Editing a minibinder against a short-chain dehydrogenase

The target was a short-chain dehydrogenase from Caudoviricetes, or possibly one domain of it.

Target sequence: MDYYYNILITGCSSGLGEALFNEVWQHDHLNPFGHYRTEDGDPHALIGDITDSDFPEKLDNHIRENKIDCFINNAGVYEGDIIDTNLGSQIRMLQVVYKYFLENQKGRIININSIAGIYPSANESVYCASKFGLKGFSKSIQLEAVSTGIEITDVYLGGVQTRMTEDRNNYDQLMRVEDVAYQIIDLVNTKSYYVNEVTLRRRNNFNSNHIMYD

Starting binder sequence: MSEEEEIYEDLKELRDFVKEVLENPEALKPKSKKDIRKILHEYYLAARKLSGEIKKIFKRLIFLMAFYVNSPSEELKEAAKEVLEELEEVL

Folding the sequences together gives this model.
């Protein structure tokens, strides 16, 4: 009887979500489930827009039918209805997943956040609000999860090499998406501890004549 | 060799692999489930480079086979055969 650890990843069409799906596939004991906005061809995919009013019900059905063990909360946007997508919809999804894991007295949630949830920047006030809000929500449910067997990890990412960033002047200095995916999937490998938060940033070994953080 | 030609060869290899697995399951006995998943993963990486309906067909076959190898069932076998037939029409 083979035993698999089932991981659902939101936002798998490209970028980090696609890389996360690919990384899960590399592990014998891990089984990836992808979420996509539109039909993908994968008969086990979760299909839908996370902002739709019926999406929480679709999610609930999917995680129960597929006995999801780990939810990687990755879907998000930089434009459009940022608050509803990056915060409102995320909260509604996390409430569904947390309730399911609470019934099971076990489960893993990995929230893909941003350094914009720690350090604000000018000209991104709405995006930063959504990411700070997700951090606040996550920290609160981490306290509620004590003694439940549910473990919640917040991942704060700096810049990642994706098609969305390939035209940036500092692209070659950004983190490779595959390396970020590897590190994130490694977080499910628990021993005598679990990781409750981690920040990944580009390396400090480049030479520059200007201060990129100031 | 062009990237498109490599993908086309991968589609033919997947087709032949799936036909062998469904017709002659004992052909898998020398391979572990880990080895089979790695083979299917390489086909998945090729499928990502496609677009349109052919991408969907290719991915669907790969995922059905991944589940079939883990937990064989007649339902999965028949589903895979149907997708295999569809794939052969486009190859």
């Amino acid at each position: 009887m083979d035993y698999y650890y089932n991981i659902l990843i939101t936002g798998c069409s490209s970028g980090l979500g696609e890389a996360l799906f690919n990384e899960v596939w590399q592990h014998d004991h891990l089984n990836p489930f992808g979420h996509y906005r539109t039909e993908d061809g994968d008969p086990h995919a979760l299909i839908g827009d996370i902002t739709d009013s019926d999406f929480p019900e679709k999610l609930d059905n999917h995680i129960r039918e597929n006995k999801i063990d780990c939810f990687i909360n990755n879907a998000g946007v930089y434009e459009g209805d940022i608050i509803d997508t990056n915060l409102g919809s995320q909260i509604r999804m996390l409430q569904v997943v947390y309730k399911y894991f609470l019934e099971n007295q076990k489960g893993r949630i990995i929230n893909i956040n941003s350094i914009a949830g720690i350090y604000p920047s000018a000209n991104e006030s709405v995006y930063c609000a959504s990411k700070f809000g997700l951090k606040g929500f996550s920290k609160s449910i981490q306290l509620e999860a004590v003694s439940t067997g549910i473990e919640i990890t917040d991942v704060y990412l700096g810049g990642v090499q994706t098609r969305m960033t390939e035209d940036r002047n500092n692209y070659d200095q950004l983190m490779r998406v595959e390396d970020v995916a590897y590190q994130i999937i490694d977080l499910v490998n628990t021993k005598s501890y679990y990781v409750n938060e981690v920040t990944l940033r580009r390396r400090n070994n480049f030479n520059s004549n200007h201060i990129m953080y100031d | 060799m062009s990237e498109e030609e490599e993908i086309y060869e991968d589609l033919k290899e997947l087709r032949d692999f799936v036909k062998e697995v469904l017709e002659n399951p004992e052909a898998l006995k020398p391979k572990s489930k880990k080895d089979i998943r790695k083979i299917l993963h390489e086909y998945y990486l090729a499928a990502r480079k496609l677009s349109g309906e052919i991408k969907k067909i290719f991915k669907r076959l790969i995922f059905l086979m991944a589940f079939y190898v883990n937990s064989p069932s007649e339902e999965l076998k028949e589903a895979a055969k149907e997708v295999l037939e569809e794939l052969e029409e486009v190859l």

Every structure and every effect on binding described here was predicted by computation, not measured.

We began with R48→K + I62→V + F63→V + S73→T. On the binder's second helix, R48 formed a salt bridge with target E18. On the third, I62 lay against target W25, and F63 against target F21, W25, D42 and P43. S73, in a loop, had no lasting contact. Predicted binding strength came out higher than for the starting design, so this became the baseline, the design to beat. K48 kept the salt bridge, both valines still touched W25, and binder F67 gained contact with target N31 and P32. Smaller side chains may have let the helix settle more comfortably, but no single edit could be credited.

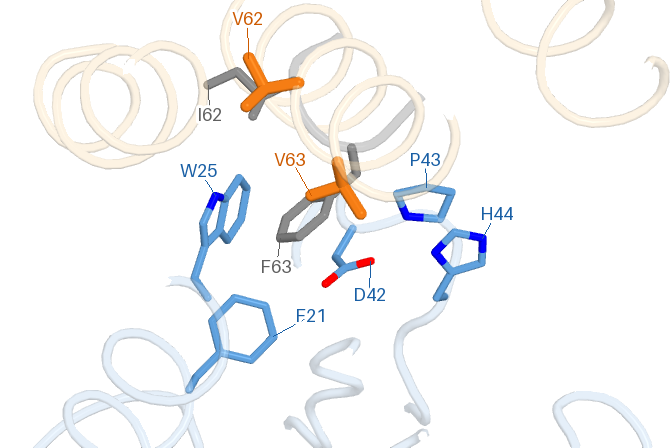
F63→V and I62→V are shown near target F21, W25, D42, P43 and H44, with old side chains in gray, new ones in orange and target residues in blue. The close-ups each come from a single predicted structure, whose polar contacts are dashed; only those that persist from model to model count as bonds in the text.

Step two was A66→R, on the third helix, where the alanine rested against target W25. With this edit, the binder was expected to bind more tightly, and we carried it forward. The arginine kept that contact and added hydrogen bonds to target N31 and to the backbone of W25, H27 and L30. Arginine has the reach and the hydrogen bond donors to engage several backbone carbonyls at once. That probably outweighed the contacts lost between binder K34 and target D28, and between binder R37 and target L30.

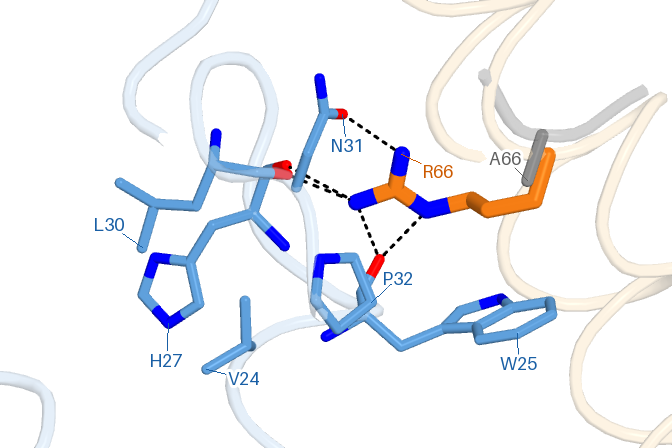
A66→R is shown with target V24, W25, H27, L30, N31 and P32.

Next came R37→T + H41→L + R66→N + F67→V. On the second helix, R37 touched target W25 and D28, while H41 hydrogen-bonded to target N22 and Q26 and lay against W25. R66 held the bonds we just saw, and F67 covered target N31, P32, F33 and H44. The predicted effect on affinity was severely detrimental, and the baseline stayed. No reliable bound arrangement emerged. Shortening both arginines and removing the histidine's polar ring plausibly stripped away too much hydrogen bonding, though we could not separate the four edits.

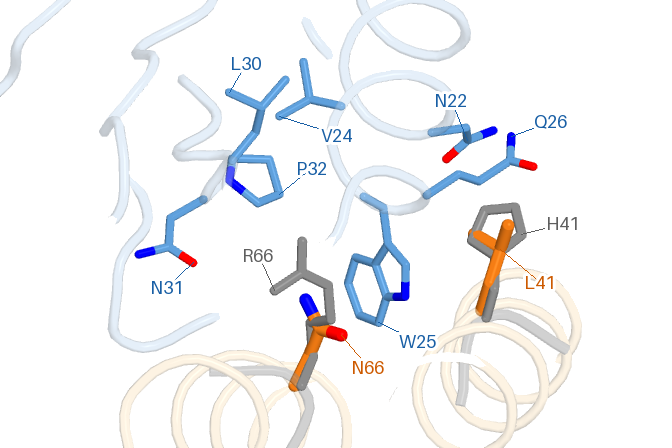
R66→N and H41→L are shown with target N22, V24, W25, Q26, L30, N31 and P32.

Step four was K59→Y. This third-helix lysine lay along target D40 and G41 in a loop, forming a salt bridge with D40. The variant was predicted to leave the binder far less able to bind the target, and it was dropped. Tyrosine touched G41 and D42, but the salt bridge was gone. The loop is rich in acidic residues, so a neutral ring was likely a poor trade for a positive charge.

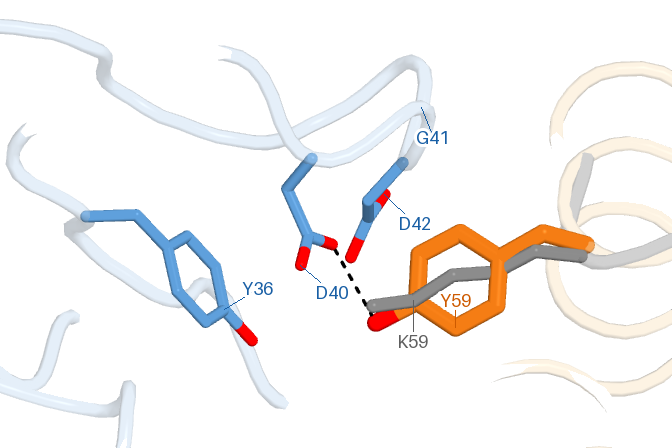
K59→Y is shown with target Y36, D40, G41 and D42.

Then came R66→E, replacing the arginine that bonded to target N31 and the backbone of W25, H27 and L30. Looking at this edit, the computed binding verdict was strongly unfavorable, so R66 stayed. The binder could not be placed on the target with any certainty. A glutamate carboxylate cannot donate hydrogen bonds to backbone carbonyls, and its negative charge may also have been unwelcome near target D28.

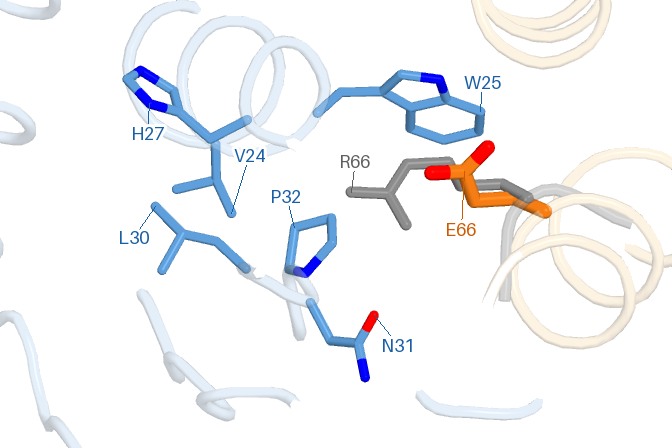
R66→E is shown with target V24, W25, H27, L30, N31 and P32.

Step six was N70→L, farther along the third helix. In this baseline, the asparagine hydrogen-bonded to target N31 and the backbone of D28 and L30. For this variant, modelled binding deteriorated sharply, and we set it aside. Leucine lay against target Y4 and bonded to it through its own backbone, but the asparagine's bonds vanished, and binder F67 lost target P32. Lost polar contacts, an awkward fit for the branched side chain, or both could have been responsible.

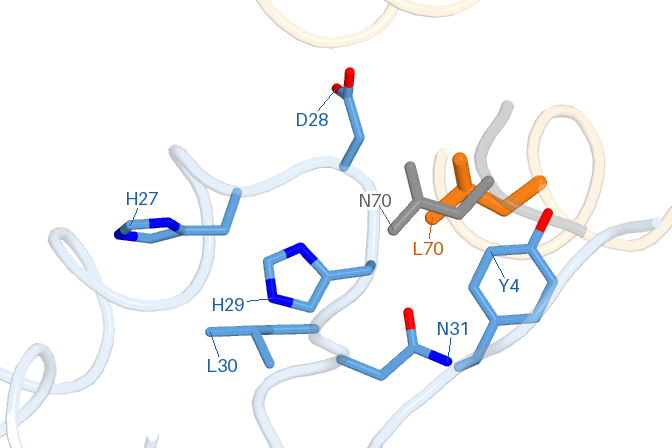
N70→L is shown with target Y4, H27, D28, H29, L30 and N31.

Step seven was F67→D, exchanging the ring that covered target N31, P32, F33 and H44 for a short acid. Predicted binding strength was higher than for the baseline, and the edit was adopted. The aspartate touched only H44, but now hydrogen-bonded to it. Elsewhere, binder K34 regained target D28 and binder R37 bonded to target Y4, while binder L64 lost target P43 and R66 lost its bond to the W25 backbone. A carboxylate is a good partner for histidine, and here one well-placed polar contact seemed to be worth more than broad packing.

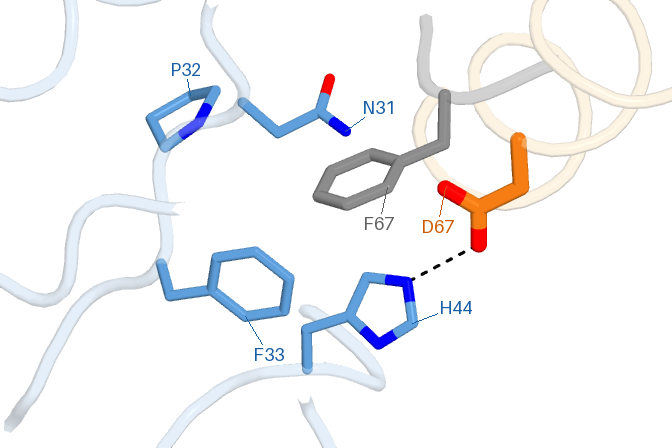
F67→D is shown with target N31, P32, F33 and H44.

We moved on to K33→H + K56→Q + V63→A + D67→E. K33, on the second helix, only grazed target D2. On the third, K56 lay against target E39 and G41, V63 against target P43 and H44, and D67 bonded to H44. With these edits, the binder was expected to bind much less tightly, and none was kept. There was no dependable model of the complex. The set removed positive charge near acidic residues, shrank a packing side chain and lengthened the acid, and any of those might have mattered.

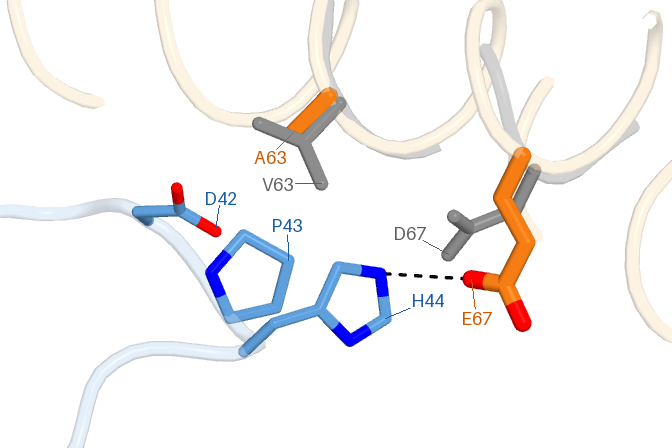
V63→A and D67→E are shown with target D42, P43 and H44.

Step nine was Y44→R + K59→A + V63→I + D67→N. Binder Y44, on the second helix, sat against target F21 and W25 and hydrogen-bonded to target D42. K59 paired with target D40, V63 touched target P43 and H44, and D67 bonded to H44. The computed effect on affinity was heavily detrimental, leaving the baseline unchanged. Again the binder found no convincing position. Giving up aromatic packing and a salt bridge together was a plausible cause, but the individual costs were hidden.

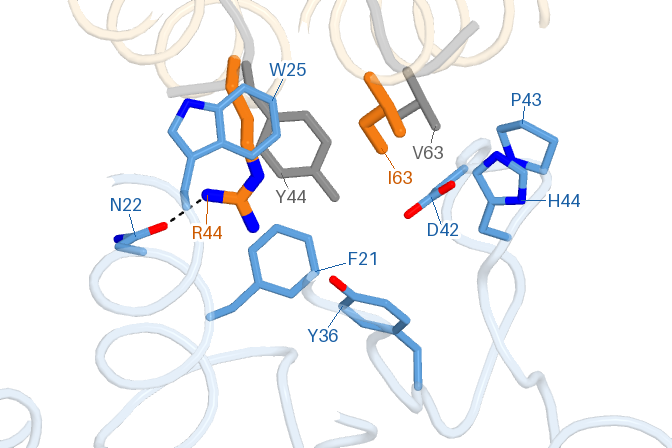
Y44→R and V63→I are shown with target F21, N22, W25, Y36, D42, P43 and H44.

Step ten revisited K59→Y, now in the baseline carrying D67, where the lysine still formed its salt bridge with target D40. The binder was predicted to be less able to bind the target, and the lysine stayed. As before, tyrosine touched target G41 and D42 without pairing with D40. Binder R37 also lost its links to target Y4 and D28, gaining one to the L30 backbone. The penalty was milder this time, but seeing it in both backgrounds suggested that the charge mattered.

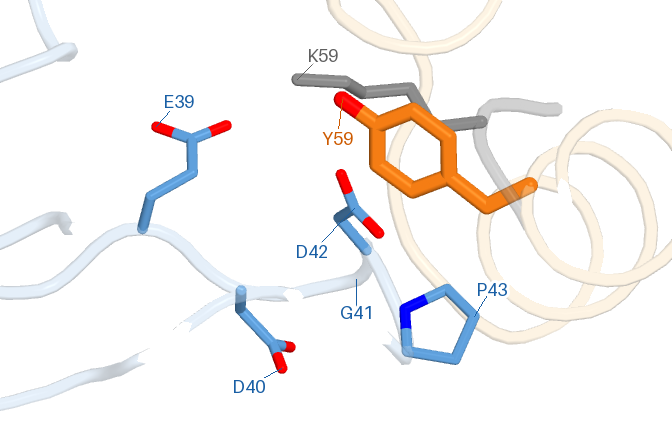
K59→Y is shown with target E39, D40, G41, D42 and P43.

Next was N70→M. By now the asparagine rested on target Y4 and hydrogen-bonded to target N31. Here the predicted binding verdict was about neutral, and the baseline kept N70. Methionine packed against both residues and bonded to Y4 through its backbone, while binder R37 lost its own bond to Y4. So a polar side chain was apparently not essential here. Flexible, unbranched methionine may have fitted where leucine could not, although the two were tried in different baselines.

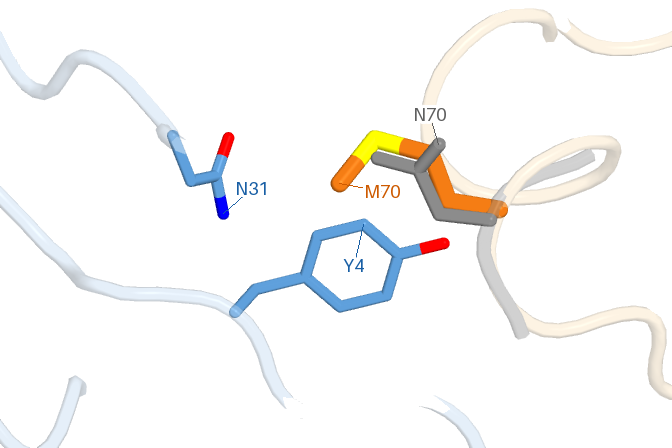
N70→M is shown with target Y4 and N31.

Step twelve was D67→N alone, turning the acid that bonded to target H44 into an amide of nearly the same shape. For this variant, modelled binding deteriorated, and we did not keep it. Asparagine merely brushed target N31 and H44, without the hydrogen bond, and several contacts shifted elsewhere. With size almost unchanged, the comparison pointed to the carboxylate itself as the useful feature.

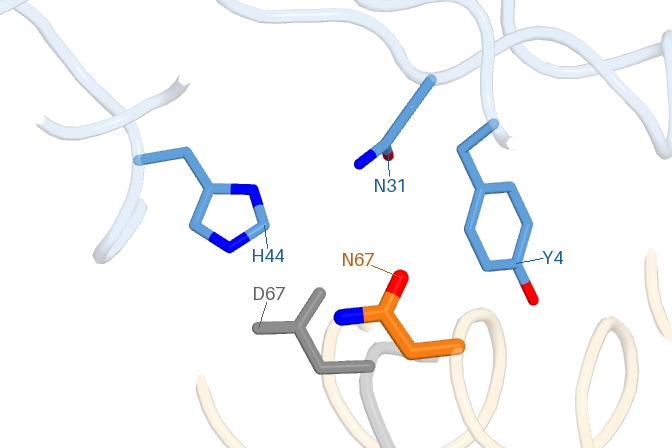
D67→N is shown with target Y4, N31 and H44.

Then came D67→L, putting a hydrophobic side chain in place of that same partner of target H44. Predicted binding strength was far lower than for the baseline, so D67 remained. Leucine touched H44 but could not hydrogen-bond to it, and binder V63 lost its own contact with H44. R66 gained bonds to the target backbone, apparently too little to compensate. As with phenylalanine and asparagine, contact with the histidine seemed a poor substitute for bonding to it.

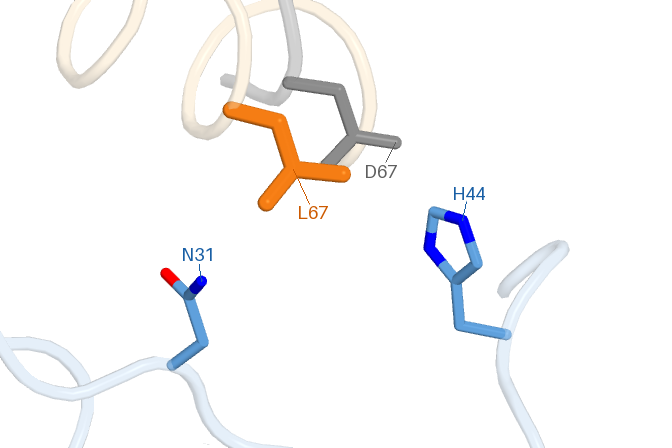
D67→L is shown with target N31 and H44.

Step fourteen was K59→H, at the lysine paired with target D40. With this edit, the binder was expected to bind much less tightly, and it was discarded. Histidine hydrogen-bonded to both the side chain and backbone of D40 and touched target G41, while binder R37 lost its bond to target Y4. But histidine is mostly uncharged at neutral pH. Like tyrosine, it gave up the salt bridge, which hydrogen bonds apparently could not replace.

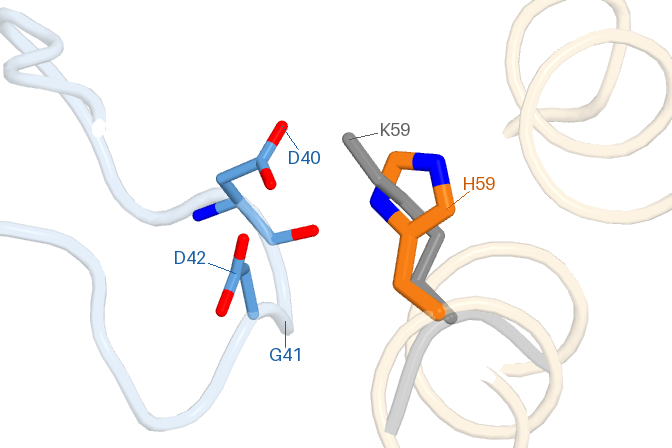
K59→H is shown with target D40, G41 and D42.

Step fifteen was L64→Y, on the third helix, where the leucine no longer touched the target consistently. The predicted effect on affinity was beneficial, and the edit was adopted. Tyrosine reached target P43, and aromatic rings often pack well against proline. Binder R37 also traded its links to target Y4 and D28 for bonds to the backbone of W25, H27 and L30, so the gain may not have been entirely local.

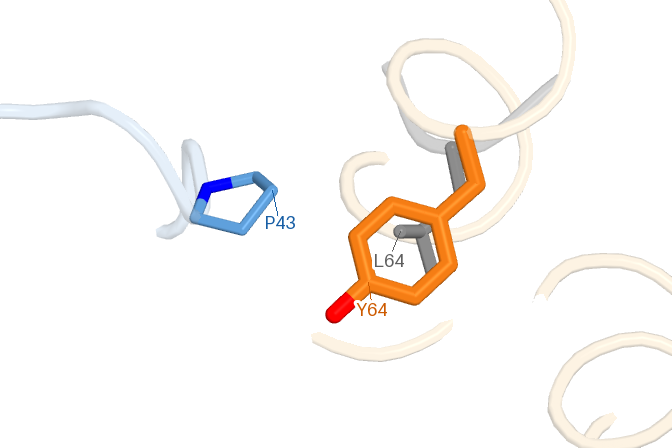
L64→Y is shown with target P43.

That design was the best overall, carrying R48→K + I62→V + F63→V + L64→Y + A66→R + F67→D + S73→T. It was predicted to bind far better than the start, with a confidently modelled interface.

Final binder sequence: MSEEEEIYEDLKELRDFVKEVLENPEALKPKSKKDIRKILHEYYLAAKKLSGEIKKIFKRLVVYMRDYVNSPTEELKEAAKEVLEELEEVL

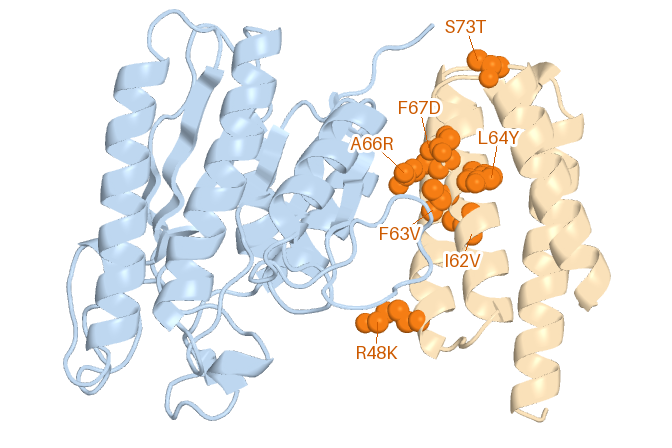
The whole final complex is shown with the target in pale blue, the binder in pale orange and the side chains that differ from the start as orange spheres.

So what did this target want? The predictions favored packing around target W25, supplied by binder H41, Y44, V62 and R66, and around target P43, supplied by binder R60, V63 and Y64. They favored arginine at binder 66, although in the final model it only packed against W25, and binder R37 made the bonds to the nearby backbone. R37, H41 and Y44 were never edited alone, so the case for them rested mainly on their contacts. Binder K48 and K33 completed the interface with salt bridges to target E18 and D2.

The clearest predicted preferences were for charge: lysine at binder 59 facing target D40, and aspartate at binder 67 facing target H44. Beside target Y4 and N31, binder 70 accepted asparagine or methionine. The predictions argued against tyrosine or histidine at 59, glutamate at 66, an amide or hydrophobic side chain at 67, leucine at 70, and replacing several polar contacts at once.